# A helical minibinder against a Next to BRCA1 central domain-containing protein

Target sequence, from a Chloroflexota bacterium and possibly a single domain of the full protein: MPAASLNQGLLAGWHSTWQGQSPYLAMKPGQVADFWIRFSNSGTETWQRGVWGRQANLGFNGDNKLPYRLGMAVNWLWDDRIATTTAETVAPGEIAEFRFSLRAPIYPGTYRFDLRPVIDGTTWLEDQGVFWLIAVN

Starting binder, 66 residues: NDSPSSESARIRRALAQLAQPGVNPKAKIKILKYILKNYPDYLTDEDKKTAKKMLKEAIKKYKKSQ

Computed backbone of the complex, before any changes:
């Protein structure tokens, strides 16, 4: 009998699909606001918070640290990882939610930040082209 | 996944996001102006027309709420 497909699909078992996000905002300099974003677990591996190599984190695409340097962090995991899942476990087919806050930079302008889920220790998940535009006035 | 046509799709998604309920007119005005200024090469002529129409509507709505 042929070998089970387990061995061909470890990284292939890690997939996400964007399911929605909170709206773009106008913010005053230094204002803190709350955001959410949802991804379905469209892979075959269960996401498990608290387990290295199975925890899904919301990362700035390309490990971009500029939002941290602009002072935007509010209780983030660290400078390029903003949040993890609200649920401890996200099984295949389930929808994960990431909730986070950020502080608007002190300089007026429109800011874009691109996000992407990552299973730290294992793989980045799909770049779904997700970003926010925040107008700071 | 990150081709130039992929960025066009991302900017088109941003326009769709701005059309959703819950985006206040002030945010629409500022963000649509930003998109039109900074990403014109990723917009078709139809996208630009839609964005400009949305901008005019947001300005009208904002003025009436003042």
């Amino acid at each position: 009998m042929p070998a089970a497909s387990l061995n061909q699909g470890l990284l292939a078992g890690w997939h996400s699909t964007w399911q929605g996000q909170s709206p773009y905002l106008a913010m005053k300099p230094g204002q803190v606001a709350d955001f959410w974003i949802r991804f379905s677990n469209s892979g075959t591996e269960t996401w498990q918070r608290g387990v290295w190599g199975r925890q899904a984190n919301l990362g700035f695409n390309g490990d971009n640290k500029l939002p941290y340097r602009l002072g935007m962090a509010v209780n983030w995991l660290w400078d390029d990882r903003i949040a993890t899942t609200t649920a401890e476990t996200v099984a295949p087919g389930e929808i994960a939610e990431f909730r986070f806050s950020l502080r608007a930079p002190i300089y007026p302008g429109t800011y874009r930040f691109d996000l992407r889920p990552v299973i730290d220790g294992t793989t980045w998940l799909e770049d779904q082209g997700v970003f926010w535009l925040i107008a700071v006035n | 996944n990150d081709s130039p046509s992929s960025e066009s799709a991302r900017i088109r998604r941003a326009l769709a996001q701005l059309a959703q309920p819950g985006v206040n007119p002030k945010a629409k005005i500022k963000i649509l102006k930003y998109i039109l200024k900074n990403y014109p090469d990723y917009l078709t002529d139809e996208d630009k027309k839609t964005a400009k129409k949305m901008l005019k509507e947001a300005i009208k709505k904002y003025k009436k709420s003042q």

The site is a surface of target strands and loops, where Tyr24, Phe131 and Leu133 offer hydrophobic side chains and Arg112 and Asp127 supply charge. The binder meets it with the first two of its three helices. Every structure and every judgment about binding here comes from computation, and none has been measured.

Each variant makes one or more swaps in the baseline, the best design up to that point. Swaps always refer to binder residues.

## The helices over Tyr24 and Leu133

What does L18I do, given that Leu18 in helix 1 rests against the target's Tyr24? The swap is expected to hurt, and the starting design remains the baseline. The variant has no dependable bound arrangement, so its new contacts are unknown. Isoleucine matches leucine in size but branches closer to the backbone, which may spoil the fit to the ring.

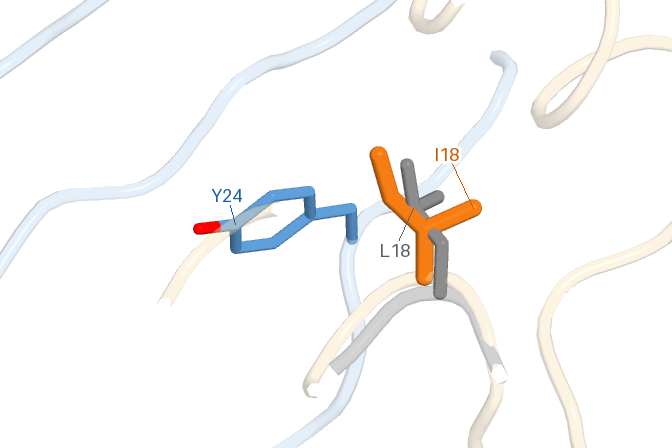
L18I beside the target's Tyr24, with the old side chain in gray, the new one in orange and the target in blue. These views use one predicted model apiece and draw its polar contacts as dashes; only those that persist from model to model count as bonds in the text.

How does A14W+K63L fare? Ala14 in helix 1 nestles against the target's Tyr24 and Phe131, while Lys63 in helix 3 has no lasting contact with the target. The pair is expected to hurt badly, and the binder can no longer be placed with confidence. A bulky indole probably cannot fit where a methyl group sat, although the two swaps are not tested separately.

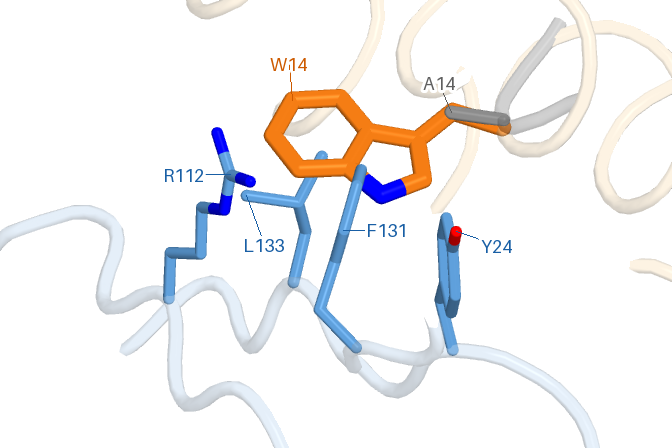
A14W laid onto the earlier design's pose, among the target's Tyr24, Arg112, Phe131 and Leu133.

What follows from V23L+I31S, where the loop residue Val23 grazes the target's Pro23 and Tyr24, and Ile31 in helix 2 lies against its Tyr24 and Leu133? Together they are expected to hurt greatly, and no reliable complex emerges. A small, polar serine would leave hydrophobic surface poorly covered, making it the likelier cause, but the loop swap may contribute.

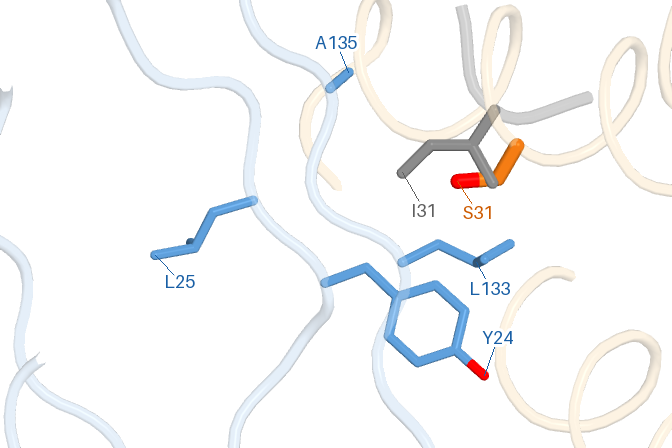
I31S with the target's Tyr24, Leu25, Leu133 and Ala135.

Tyr34 in helix 2 covers the target's Thr110 and Leu133, so what happens with Y34L? This variant is expected to hurt severely, leaving the binding mode uncertain. Leucine is hydrophobic but shorter and has no flat face, which suggests that a greasy side chain alone is insufficient here.

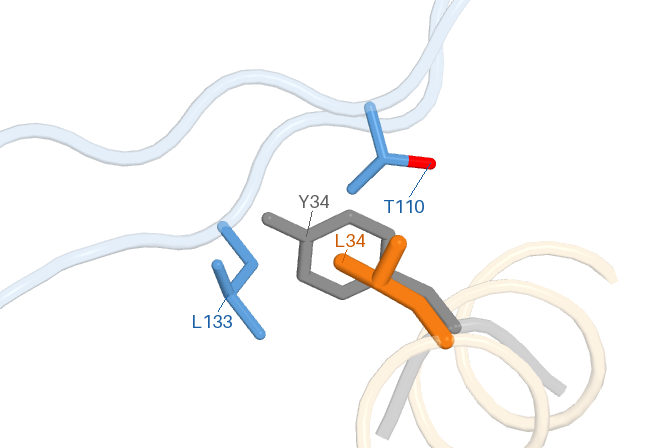
Y34L with the target's Thr110 and Leu133.

What about L18Q, which puts an amide where leucine meets the target's Tyr24? It is expected to hurt a great deal, and the model cannot settle on a placement. Glutamine probably pays a price for shedding water against the ring. Its larger setback compared with isoleucine suggests that hydrophobic character matters at this position as well as shape.

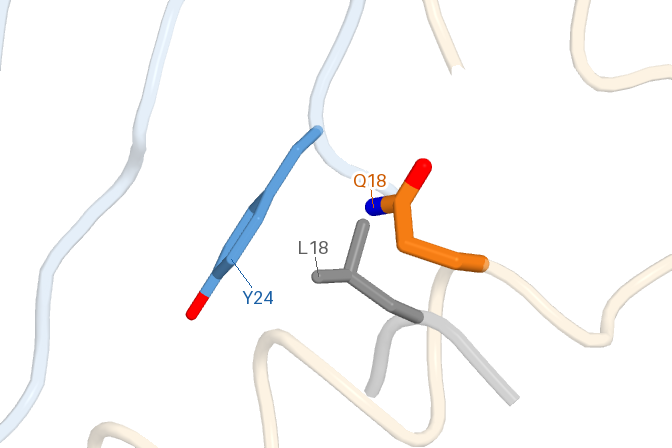
L18Q beside the target's Tyr24.

How does Y34Q compare with the baseline, whose tyrosine spans the target's Thr110 and Leu133? Glutamine is expected to hurt sharply, and it yields no trustworthy interface to inspect. It can form hydrogen bonds, as tyrosine can, but the useful feature of tyrosine here appears to be its broad packing surface.

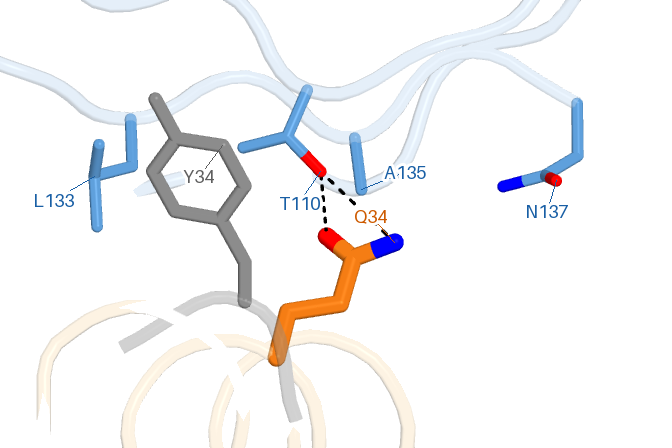
Y34Q with the target's Thr110, Leu133, Ala135 and Asn137.

What if Y34M replaces that ring on the target's Thr110 and Leu133 with a long, flexible, nonpolar chain? The swap is expected to hurt heavily, with the binder's position left in doubt. Methionine can often mold itself to a surface, yet it fares poorly, as leucine and glutamine do. All three lack an aromatic ring, which is the simplest explanation, though a role for the tyrosine hydroxyl is not excluded.

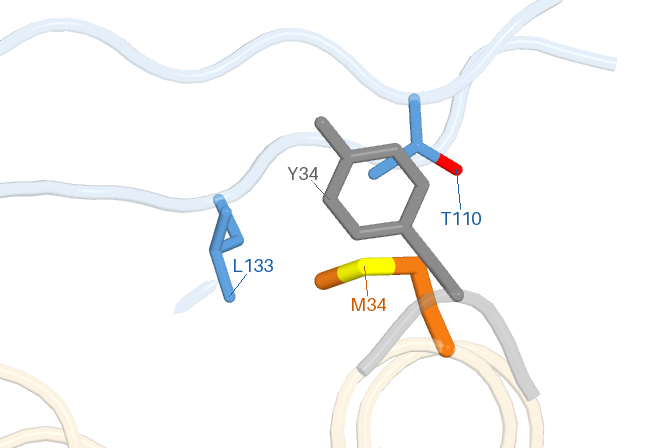
Y34M beside the target's Thr110 and Leu133.

What is the effect of A14R, at the alanine that touches the target's Tyr24 and Phe131? It is expected to hurt badly, and no convincing bound structure results. Arginine can stack on aromatic rings when it has room. Here it probably crowds them, while also bringing a charge into a nonpolar contact.

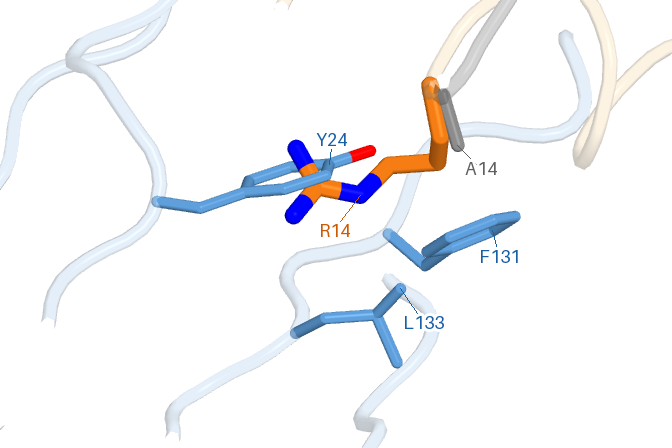
A14R laid onto the earlier design's pose, with the target's Tyr24, Phe131 and Leu133.

## The connecting loop and the face of helix 1

Gly22, in the loop after helix 1, only brushes the target's Pro23, so what does G22S change? The swap is expected to help, and it joins the baseline. Ser22 touches Pro23 just as lightly, so the contacts do not explain the gain. One possibility is that serine, being less flexible than glycine, steadies the loop.

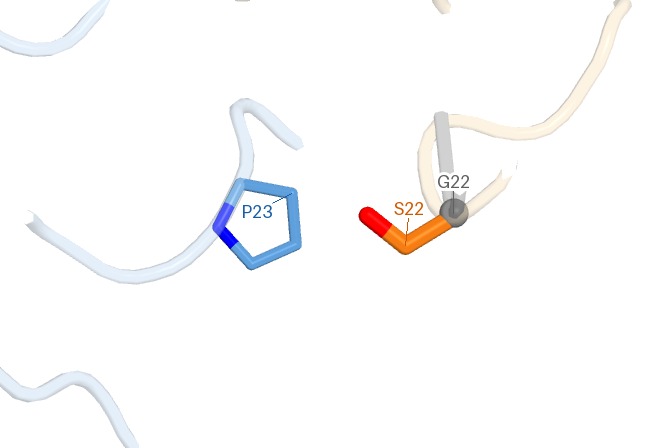
G22S beside the target's Pro23.

What happens when E7L replaces the helix 1 glutamate that forms a salt bridge with the target's Arg112? Against the baseline that now carries Ser22, it is expected to hurt greatly. The complex becomes too uncertain to read. Leucine suits a helix but cannot pair with a positive charge, so the missing salt bridge is the likely cause.

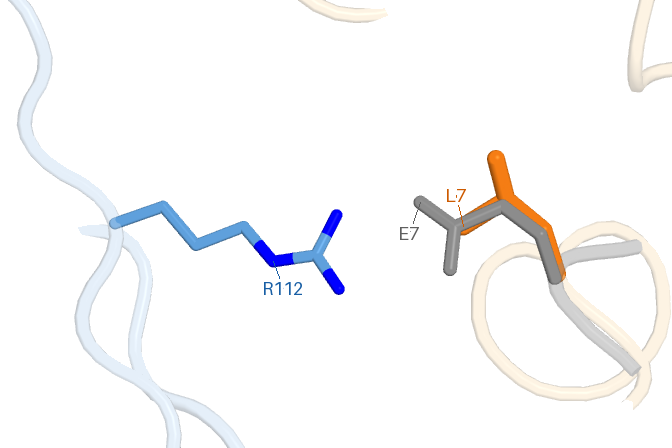
E7L laid onto the earlier design's pose, with the target's Arg112.

How does A14K fare, with lysine taking alanine's place against the target's Tyr24 and Phe131? It is expected to hurt severely, and the binder finds no clear seat. Lysine is slimmer than arginine, but it is still long and charged, and it presumably meets the same shortage of space.

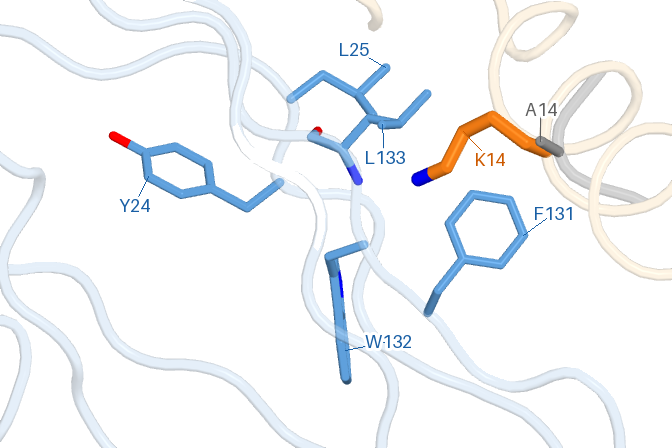
A14K among the target's Tyr24, Leu25, Phe131, Trp132 and Leu133.

What does R10A+L18N do to helix 1? Arg10 forms a salt bridge with the target's Asp127 and lies over its Gly129, while Leu18 meets its Tyr24. The combination is expected to hurt a great deal and gives no dependable arrangement. Alanine removes a charge pair, and asparagine puts a short polar group at a hydrophobic contact. L18Q suggests that the latter could be damaging enough alone, so this says little about Arg10 itself.

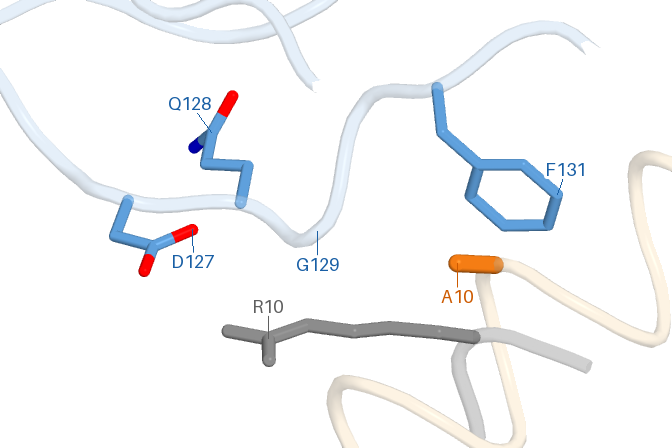
R10A with the target's Asp127, Gln128, Gly129 and Phe131.

What comes of R13H+K30N? Arg13 in helix 1 donates a hydrogen bond to the backbone of the target's Gln128, and Lys30 in helix 2 lies along the target's Ala135 and Asn137. These swaps are expected to hurt heavily, and their new contacts cannot be assigned. Both shorten a long side chain and largely or wholly remove its charge, so lost reach at either position is plausible.

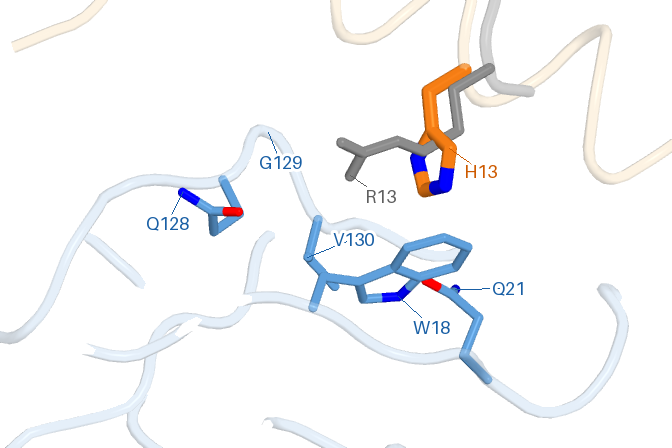
R13H with the target's Trp18, Gln21, Gln128, Gly129 and Val130.

What does A14I show, offering the target's Tyr24 and Phe131 a larger nonpolar partner than alanine? It is expected to hurt sharply, with no reliable placement of the binder. Since isoleucine is neutral, charge cannot be the whole problem at position 14. Excess size would account for isoleucine, lysine and arginine alike, and it also fits the tryptophan variant.

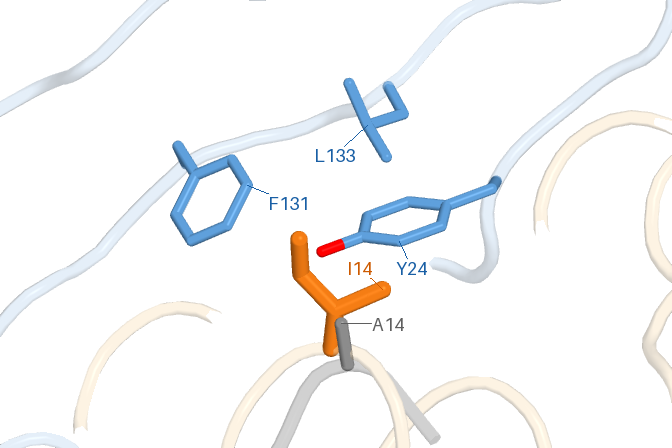
A14I with the target's Tyr24, Phe131 and Leu133.

## Helix 2 along the target's C-terminal strand

Lys30 leans on the target's Ala135 and Asn137, so how does K30R compare? Arginine is expected to help, and the baseline now carries G22S+K30R. Arg30 rests on the same target residues. It keeps the positive charge while adding length and a flat guanidinium group, which may cover this spot better and is well suited to an asparagine neighbor.

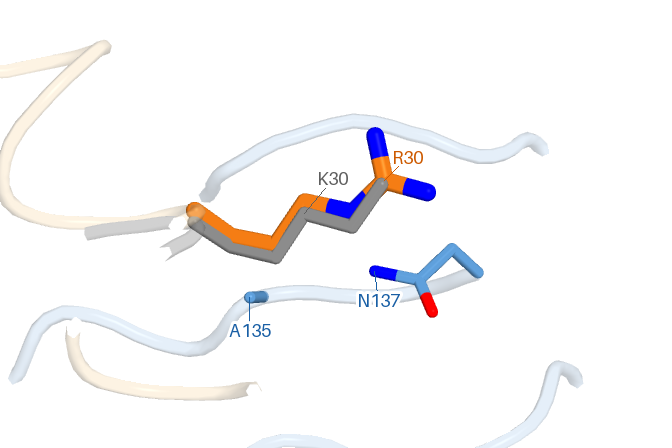
K30R with the target's Ala135 and Asn137.

What happens when I31V trims one carbon from the isoleucine lying on the target's Tyr24 and Leu133? The swap is expected to hurt greatly, and the model loses its confidence in the complex. Valine preserves both hydrophobicity and branching, so the position seems to need isoleucine's full volume. That reading also fits the earlier variant containing Ser31.

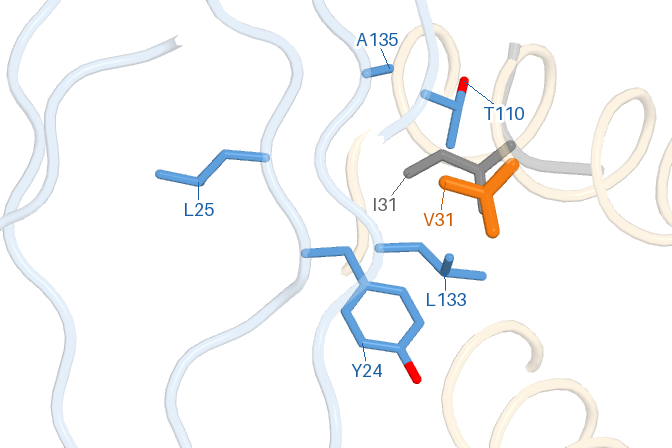
I31V among the target's Tyr24, Leu25, Thr110, Leu133 and Ala135.

## Around Phe131 and the start of helix 2

How does R10K+I11M fare in helix 1? Arg10 pairs with the target's Asp127 and covers its Gly129, while Ile11 makes only glancing contact with its Arg112 and Phe131. The pair is expected to help, and both swaps enter the baseline.

Lys10 now forms its salt bridge with the target's Asp114 and lies against Gly129 and Phe131, although it also comes near the positive Arg112. Met11 settles onto Phe131 too. Elsewhere, the binder's Pro4 and Ser5 meet the target's Gln128 and Asp127 respectively, and the binder's Arg13 gains a hydrogen bond to the backbone of Gly129. Fuller coverage of the ring and a closer fit to the target loop probably outweigh the charge repulsion, but neither swap can be credited alone.

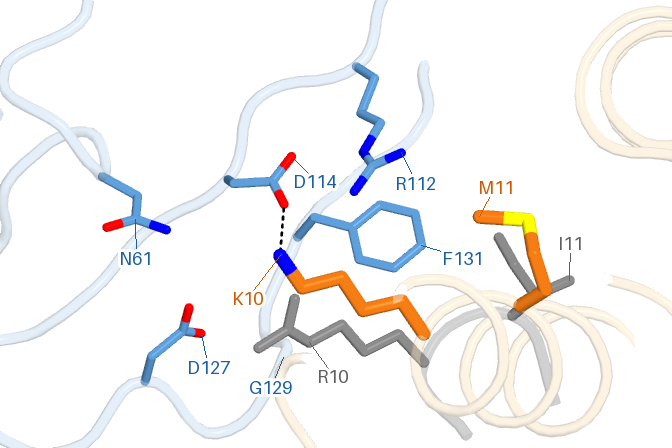
R10K+I11M with the target's Asn61, Arg112, Asp114, Asp127, Gly129 and Phe131.

What does K26L+K28S do at the start of helix 2, where Lys26 skims the target's Ala26 and Lys28 has no persistent partner on the target? It is expected to help, and both swaps are kept. Neither Leu26 nor Ser28 stays in touch with the target, so the contacts offer no explanation. Removing positive charge from a lysine-rich helix might ease repulsion within the binder.

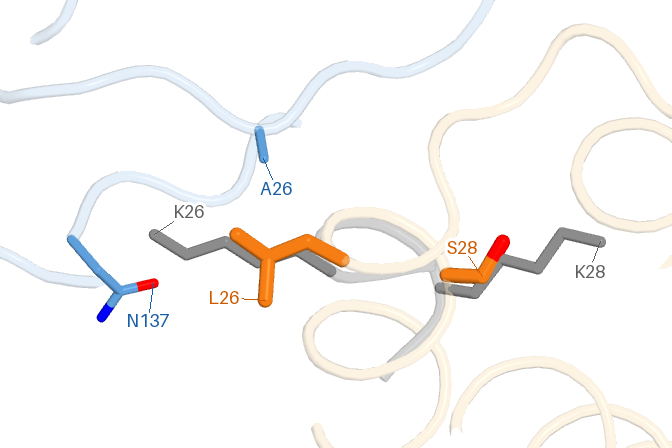
K26L+K28S with the target's Ala26 and Asn137.

What is the result of K10Y+A14G? Lys10 bridges to the target's Asp114, near Arg112, and rests on Gly129 and Phe131, while Ala14 sits against the target's Tyr24 and Phe131. The variant is expected to hurt badly, and the baseline stands.

Tyr10 still covers Gly129 and Phe131 and makes a hydrogen bond to the target's Asp127, but the salt bridge is gone. Gly14 hardly reaches the rings that alanine touched. The binder's Pro4, Ser5 and Arg13 also lose their packing against the target's Gln128, Asp127 and Gly129 respectively. The lost charge pair could be responsible, as could a glycine that leaves a gap and loosens the helix, and this variant cannot separate them.

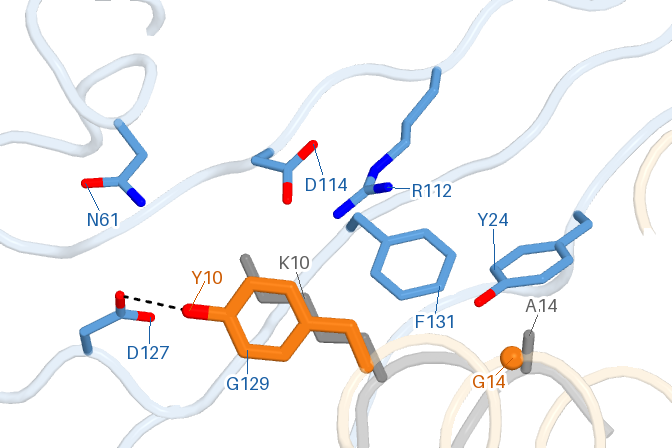
K10Y+A14G with the target's Tyr24, Asn61, Arg112, Asp114, Asp127, Gly129 and Phe131.

## The whole interface

The best design carries R10K+I11M+G22S+K26L+K28S+K30R. It is predicted to be a far better binder than the start, and its interface is modelled with confidence.

Its sequence: NDSPSSESAKMRRALAQLAQPSVNPLASIRILKYILKNYPDYLTDEDKKTAKKMLKEAIKKYKKSQ

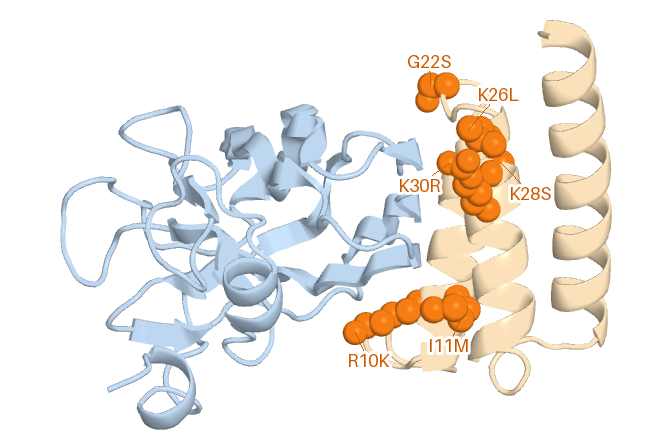
The final complex, with the target in pale blue, the binder in pale orange and the side chains that differ from the start as orange spheres.

The predictions favor a closely fitted hydrophobic center over the target's Tyr24, Phe131 and Leu133. On the binder, that means a small alanine at 14, leucine at 18, isoleucine at 31 and the aromatic tyrosine at 34. The binder's Gln17, Ala27 and Ile35 add packing around them, though no variant probes those positions.

Around this center, the predictions favor side chains that reach polar partners. The binder's Glu7 pairs with the target's Arg112, which also forms a hydrogen bond with the binder's Tyr39. Lys10 and Met11, favored as a pair, cover the target's Phe131, with the lysine bridging to Asp114. The binder's Arg13 holds the target backbone at Gln128 and Gly129, and in the final model Arg30 forms a hydrogen bond to the target's Asn137. Ser22 and the combination of Leu26 and Ser28 are favored as well, for reasons the contacts do not reveal.

The predictions argue against bulk at position 14, a polar or differently branched residue at 18, a smaller one at 31, and loss of the ring at 34 or the negative charge at 7. Even conservative swaps in the center are expected to hurt, so the favored approach is to preserve that fit and explore its edges.